The site on this IS3 family transposase from an Aquimarina bacterium poses a mixed chemical problem. Aromatic and aliphatic side chains lie among charged residues and accessible backbone, so a helical minibinder must cover nonpolar surface while accommodating the polar groups beside it. All structures and substitution effects described here come from computational prediction rather than measurement.

Target sequence: EKWVSDITYIKVAGQWNYLTIIMDLADRKILAWTLSEDMTTENTIYKTWIKAKNRRQITENHIFHSDRGVQYASRKMKLIFNKNSTIKQSMSRKANCWDNAVAESLFKTIKYECTNRYKFKNYLQAYSKIENYIQWYNTQRLHSSLGYKTPLEVEIQYWKNNKKVA

Starting binder, the initial baseline: QRLVSLDELVETFIRLFEELLAEIGDRMDPDDVEELGDDLNDAIDVVVNSSPYGYDLEYFERRFDRAVRRMRRELRRR

## Variant 1: D7S+V10D

D7S+V10D makes the modelled interaction much weaker. In the baseline's first helix, D7 rests against target R75 and V10 against target V70, but the variant has no reliable pose. Placing a carboxylate against valine is a plausible cost, although the serine may also contribute.

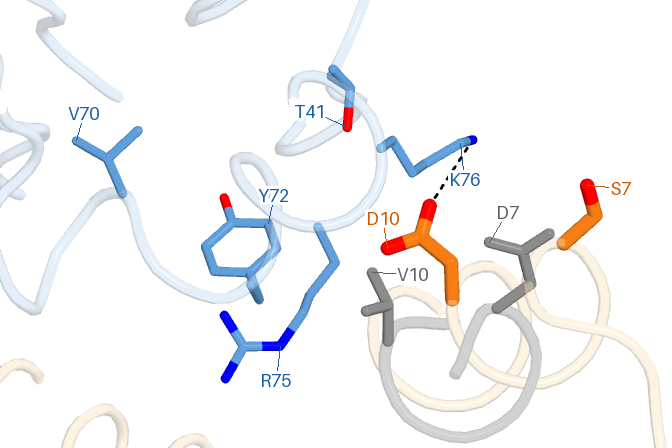
D7S+V10D near target V70 and R75, with old side chains gray, new ones orange and target residues blue. Each close-up shows one of several predicted models, with close polar atoms joined by dashes; the text follows the consensus of the predictions, so the two can differ.

## Variant 2: F17Q+E18Q

Computed binding goes down with F17Q+E18Q. In helix 1, F17 lies against target Y9 and M39; glutamine keeps the M39 contact and hydrogen-bonds to Y9 instead. Q18 retains glutamate's hydrogen bond to the M39 backbone and removes a like-charge pairing with target D38. That relief may not repay the lost aromatic packing.

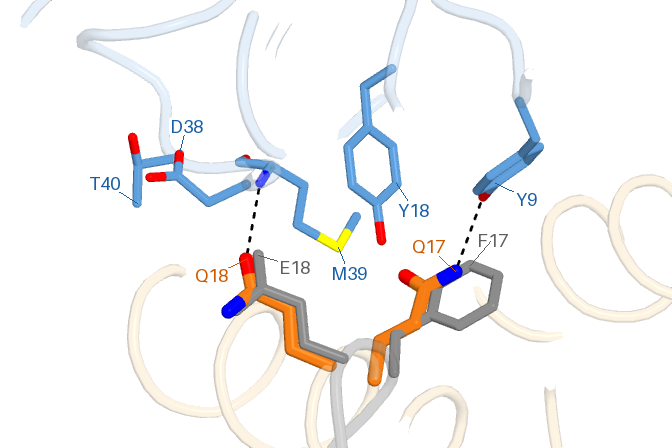
F17Q+E18Q beside target Y9, D38 and M39.

## Variant 3: V10D+D29S

V10D+D29S is predicted to destabilize the complex severely, leaving no dependable pose. Binder loop residue D29 only grazes target W16, so suspicion falls on V10D, which is shared with variant 1 and puts charge into a nonpolar contact.

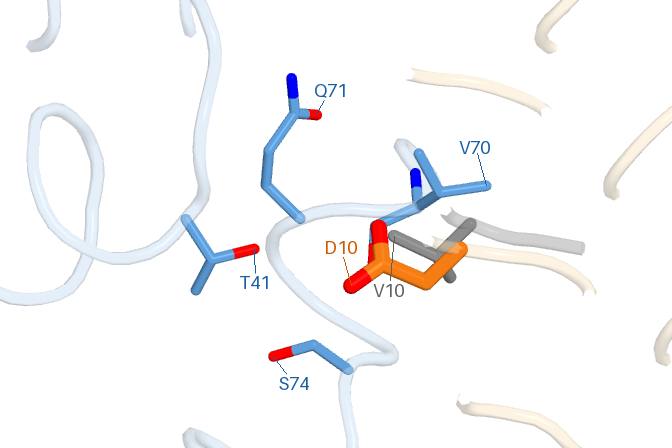
V10D near target T41, V70, Q71 and S74.

## Variant 4: P30T+I44F

P30T+I44F outperforms the baseline in silico. Both positions lie in helix 2. Like proline, T30 contacts target W16, but it also touches target K111 and hydrogen-bonds to the target Y9 backbone. F44 reaches target V70, whereas isoleucine had no consistent partner. Either gain could be responsible, and both substitutions enter the baseline.

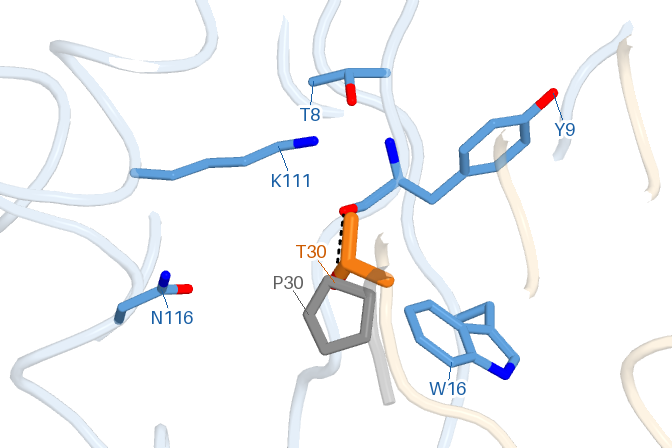
P30T among target Y9, W16 and K111.

## Variant 5: I14Q+E18Y

With I14Q+E18Y, computed binding falls sharply. Helix 1 residue I14 covers target M39, T40 and V70; glutamine hydrogen-bonds to target T41 and the M39 backbone but packs only against M39. Tyrosine at binder position 18 scarcely meets the target and loses glutamate's backbone hydrogen bond. The new polar contacts seem insufficient compensation.

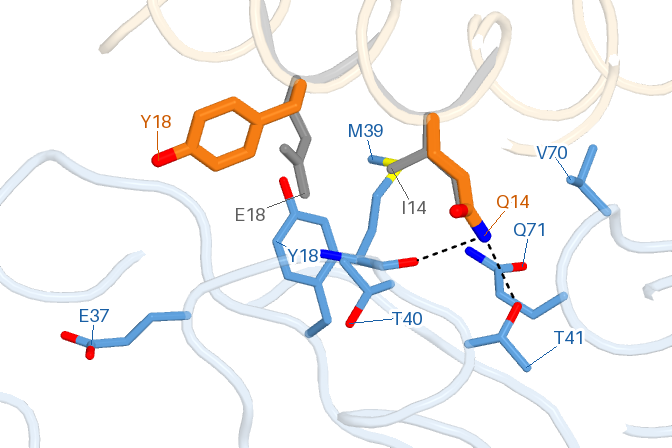
I14Q+E18Y near target M39, T40, T41 and V70.

## Variant 6: E18K+L21F

The modelled interaction gets weaker with E18K+L21F. Lysine might be expected to complement target D38, yet it finds no lasting partner and forfeits the M39 backbone bond. In helix 1, F21 adds target Y9 to leucine's contacts with target W16 and Y18, but binder F17 loses Y9, suggesting that the rings compete.

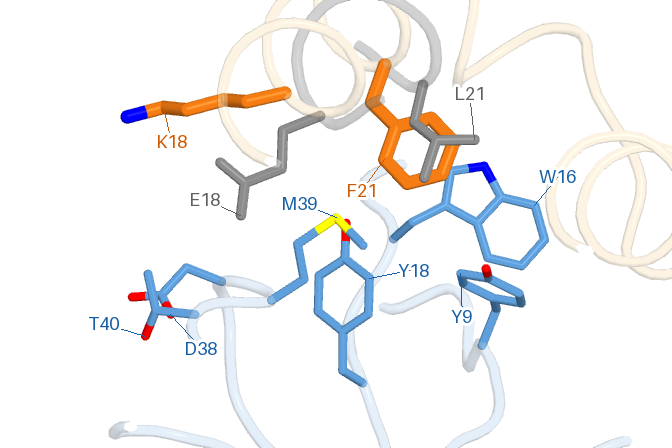
E18K+L21F near target Y9, W16, Y18, D38 and M39.

## Variant 7: V10W+D42W

V10W+D42W underperforms by a wide margin in silico, and its placement is uncertain. Tryptophan may be too bulky for valine's space against target V70, while replacing D42 in helix 2 removes a salt-bridge partner of target R68. The two effects cannot be separated.

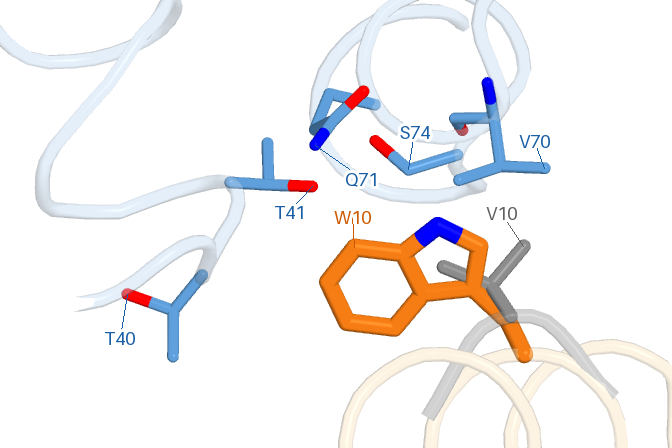
V10W near target T40, T41, V70 and Q71.

## Variant 8: D7S+F17I

D7S+F17I is predicted to destabilize the complex greatly, with no trustworthy pose. Baseline D7 touches target R75 and hydrogen-bonds to its backbone, which serine may be too short to do. Isoleucine, though nonpolar, may not span target Y9 and M39 as phenylalanine does.

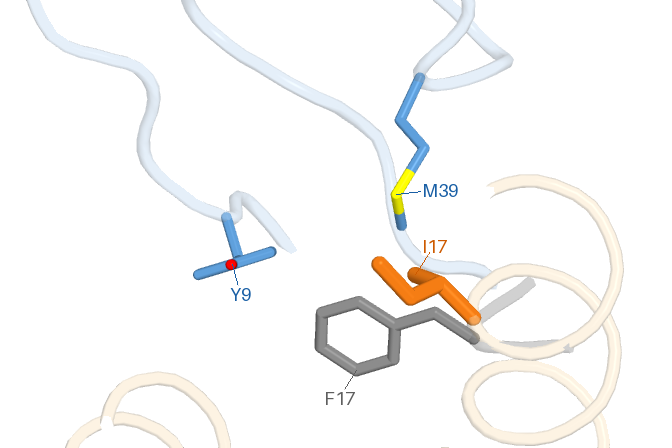
F17I beside target Y9 and M39, with the variant superimposed on the baseline pose.

## Variant 9: E34W+N41G

Computed binding drops steeply for E34W+N41G, both in helix 2. W34 preserves the hydrogen bond to target T8 and adds packing against target F107, but gives up glutamate's salt bridge with target K111. G41 loses asparagine's contact with target R68 and may also loosen the helix.

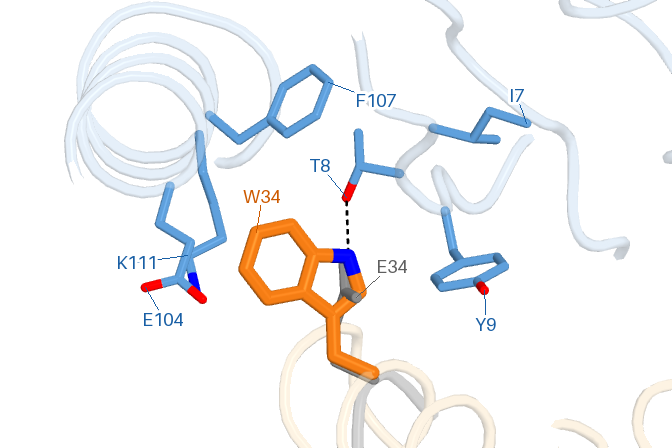
E34W among target T8, Y9, F107 and K111.

## Variant 10: V10I+N41E

V10I+N41E makes the modelled interaction stronger. Isoleucine extends valine's contact with target V70 to target A73 and S74, a modest nonpolar enlargement unlike aspartate or tryptophan. Where asparagine simply touched target R68, E41 forms a salt bridge with it, contacts target G69 and V70, and hydrogen-bonds to the G69 backbone. Both are carried forward, their separate contributions unresolved.

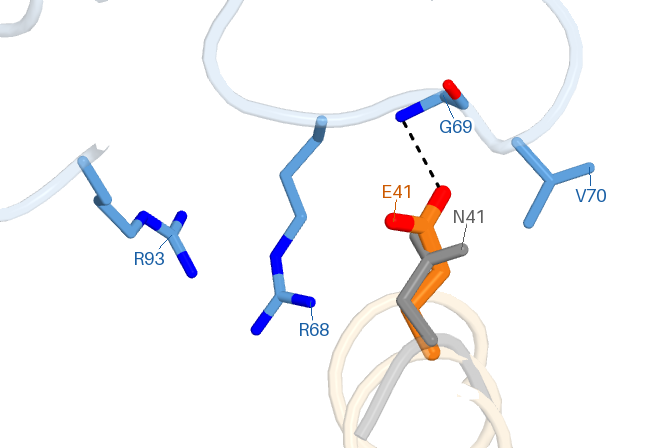
N41E beside target R68, G69, V70 and R93.

## Variant 11: V33F+D38A

For V33F+D38A, computed binding goes down drastically and no convincing pose emerges. In helix 2, V33 fits against target Y9 and W16, where phenylalanine could cause crowding. Alanine cannot maintain the salt bridge from binder D38 to target R68. Either change could be responsible.

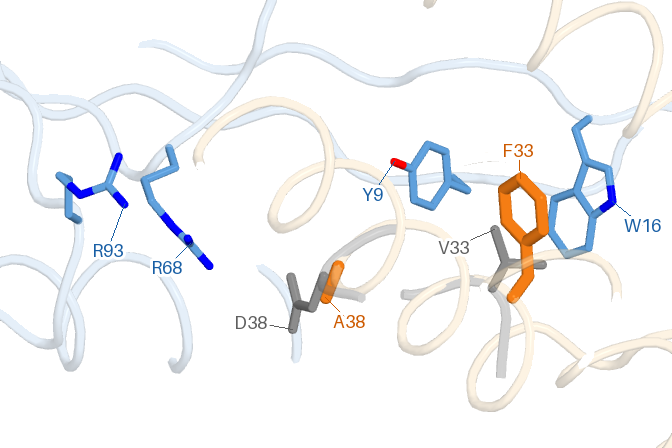
V33F+D38A near target Y9, W16, R68 and R93.

## Variant 12: E18K+D26E

E18K+D26E leaves the modelled interaction far weaker. K18 only brushes target D38 and M39, again without the backbone hydrogen bond. At the end of helix 1, E26 contacts target G14 instead of forming aspartate's salt bridge with target K11. The bridge from binder D31 to target K111 also disappears.

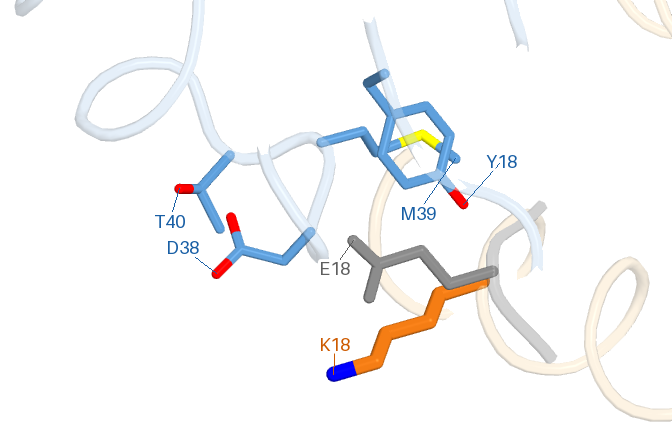
E18K near target D38, M39 and T40.

## Variant 13: G37R

G37R is predicted to stabilize the complex and joins the baseline. Glycine in helix 2 hardly reaches target Y9, whereas arginine lies against target Y9 and R68 and forms a salt bridge with target D6. Filling this space and pairing with D6 apparently outweigh both the nearby positive charge of R68 and the loss of binder D26's bridge to target K11.

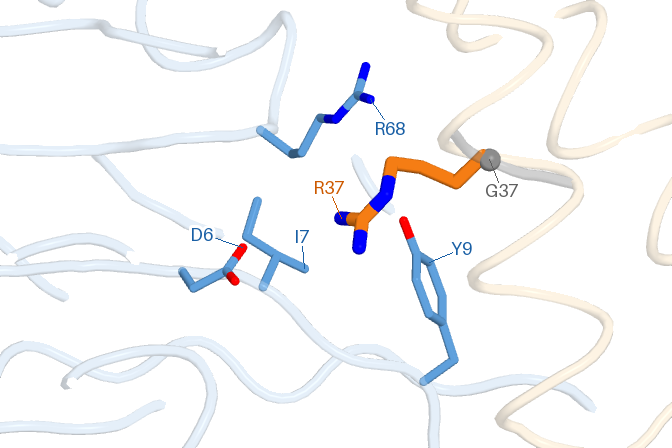
G37R among target D6, I7, Y9 and R68.

## Variant 14: F13L+M28L

F13L+M28L underperforms in silico. Helix 1 position 13 still contacts target V70, and loop position 28 keeps its backbone hydrogen bond to target K11. Elsewhere, binder T30 loses a bond to the target backbone while R37 gains one. These contacts offer no clear explanation.

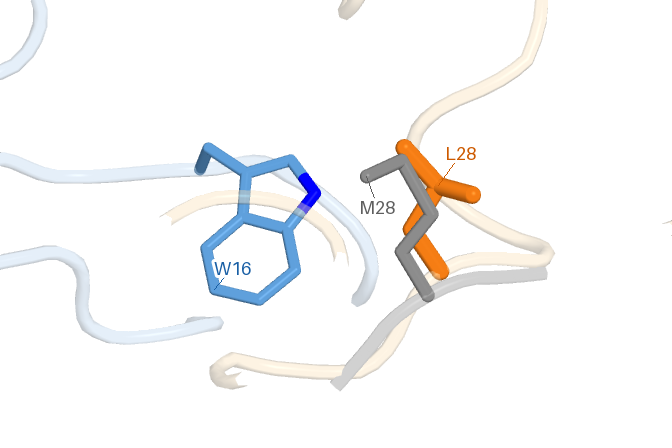
M28L near target W16.

## Variant 15: L21N+E41Q

L21N+E41Q lowers computed binding. N21 hydrogen-bonds to target Y18 and the W16 backbone but loses leucine's packing against Y18. Q41 keeps the bond to the target G69 backbone, yet loses the V70 contacts and glutamate's salt bridge, which in this baseline is with target R93. Reduced nonpolar coverage and lost charge may both matter.

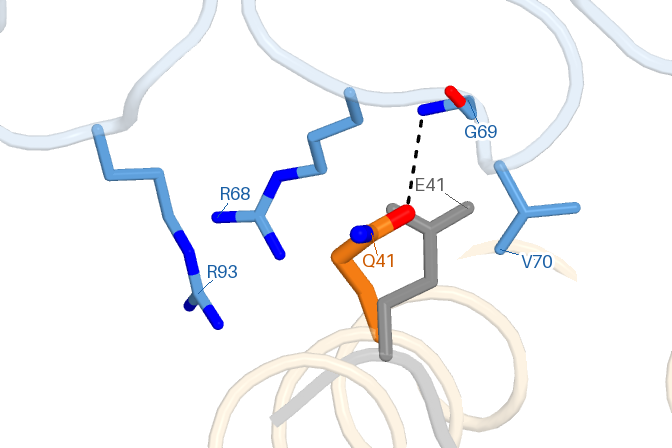
E41Q beside target R68, G69, V70 and R93.

## The resulting design

The best design is variant 13, which carries V10I+P30T+G37R+N41E+I44F. It far outperforms the starting binder in silico, and its interface is predicted with confidence.

Final sequence: QRLVSLDELIETFIRLFEELLAEIGDRMDTDDVEELRDDLEDAFDVVVNSSPYGYDLEYFERRFDRAVRRMRRELRRR

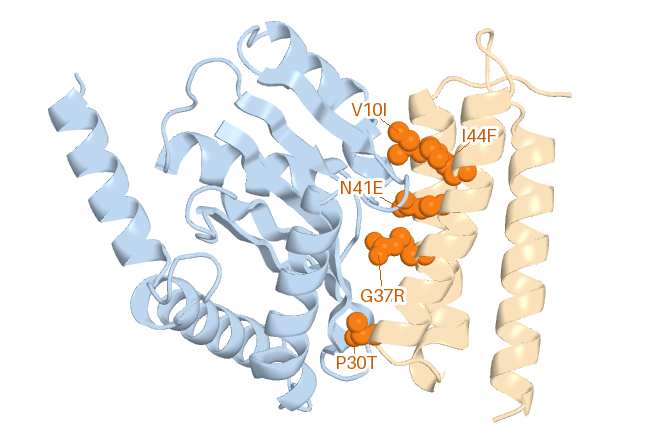
The final complex, with the target pale blue, the binder pale orange and side chains differing from the start as orange spheres.

The predictions favor nonpolar coverage of two target regions. Binder I10, F13, I14 and F44 surround target V70, while binder F17, L21 and V33 cover the surface formed by target Y9, W16, Y18 and M39. Medium aliphatic side chains appear to suit binder positions 10, 14, 21 and 33, and phenylalanine positions 13, 17 and 44.

Around this packing, the models favor matched polar groups: binder R37 for target D6, D31 and E34 for target K111, and D38, E41, D42 and D45 for the target arginines R68 and R93. Binder D7, E18, T30 and E41 hydrogen-bond to the target backbone.

The predictions disfavor charge at binder position 10, large aromatics at 10 or 33, polar amides in place of nonpolar packing, and removal of the carboxylates facing target R68, R93 and K111. They also discourage replacing E18 merely because it lies near target D38. Only G37R is tested alone, so the other preferences remain inferences from paired substitutions and modelled contacts.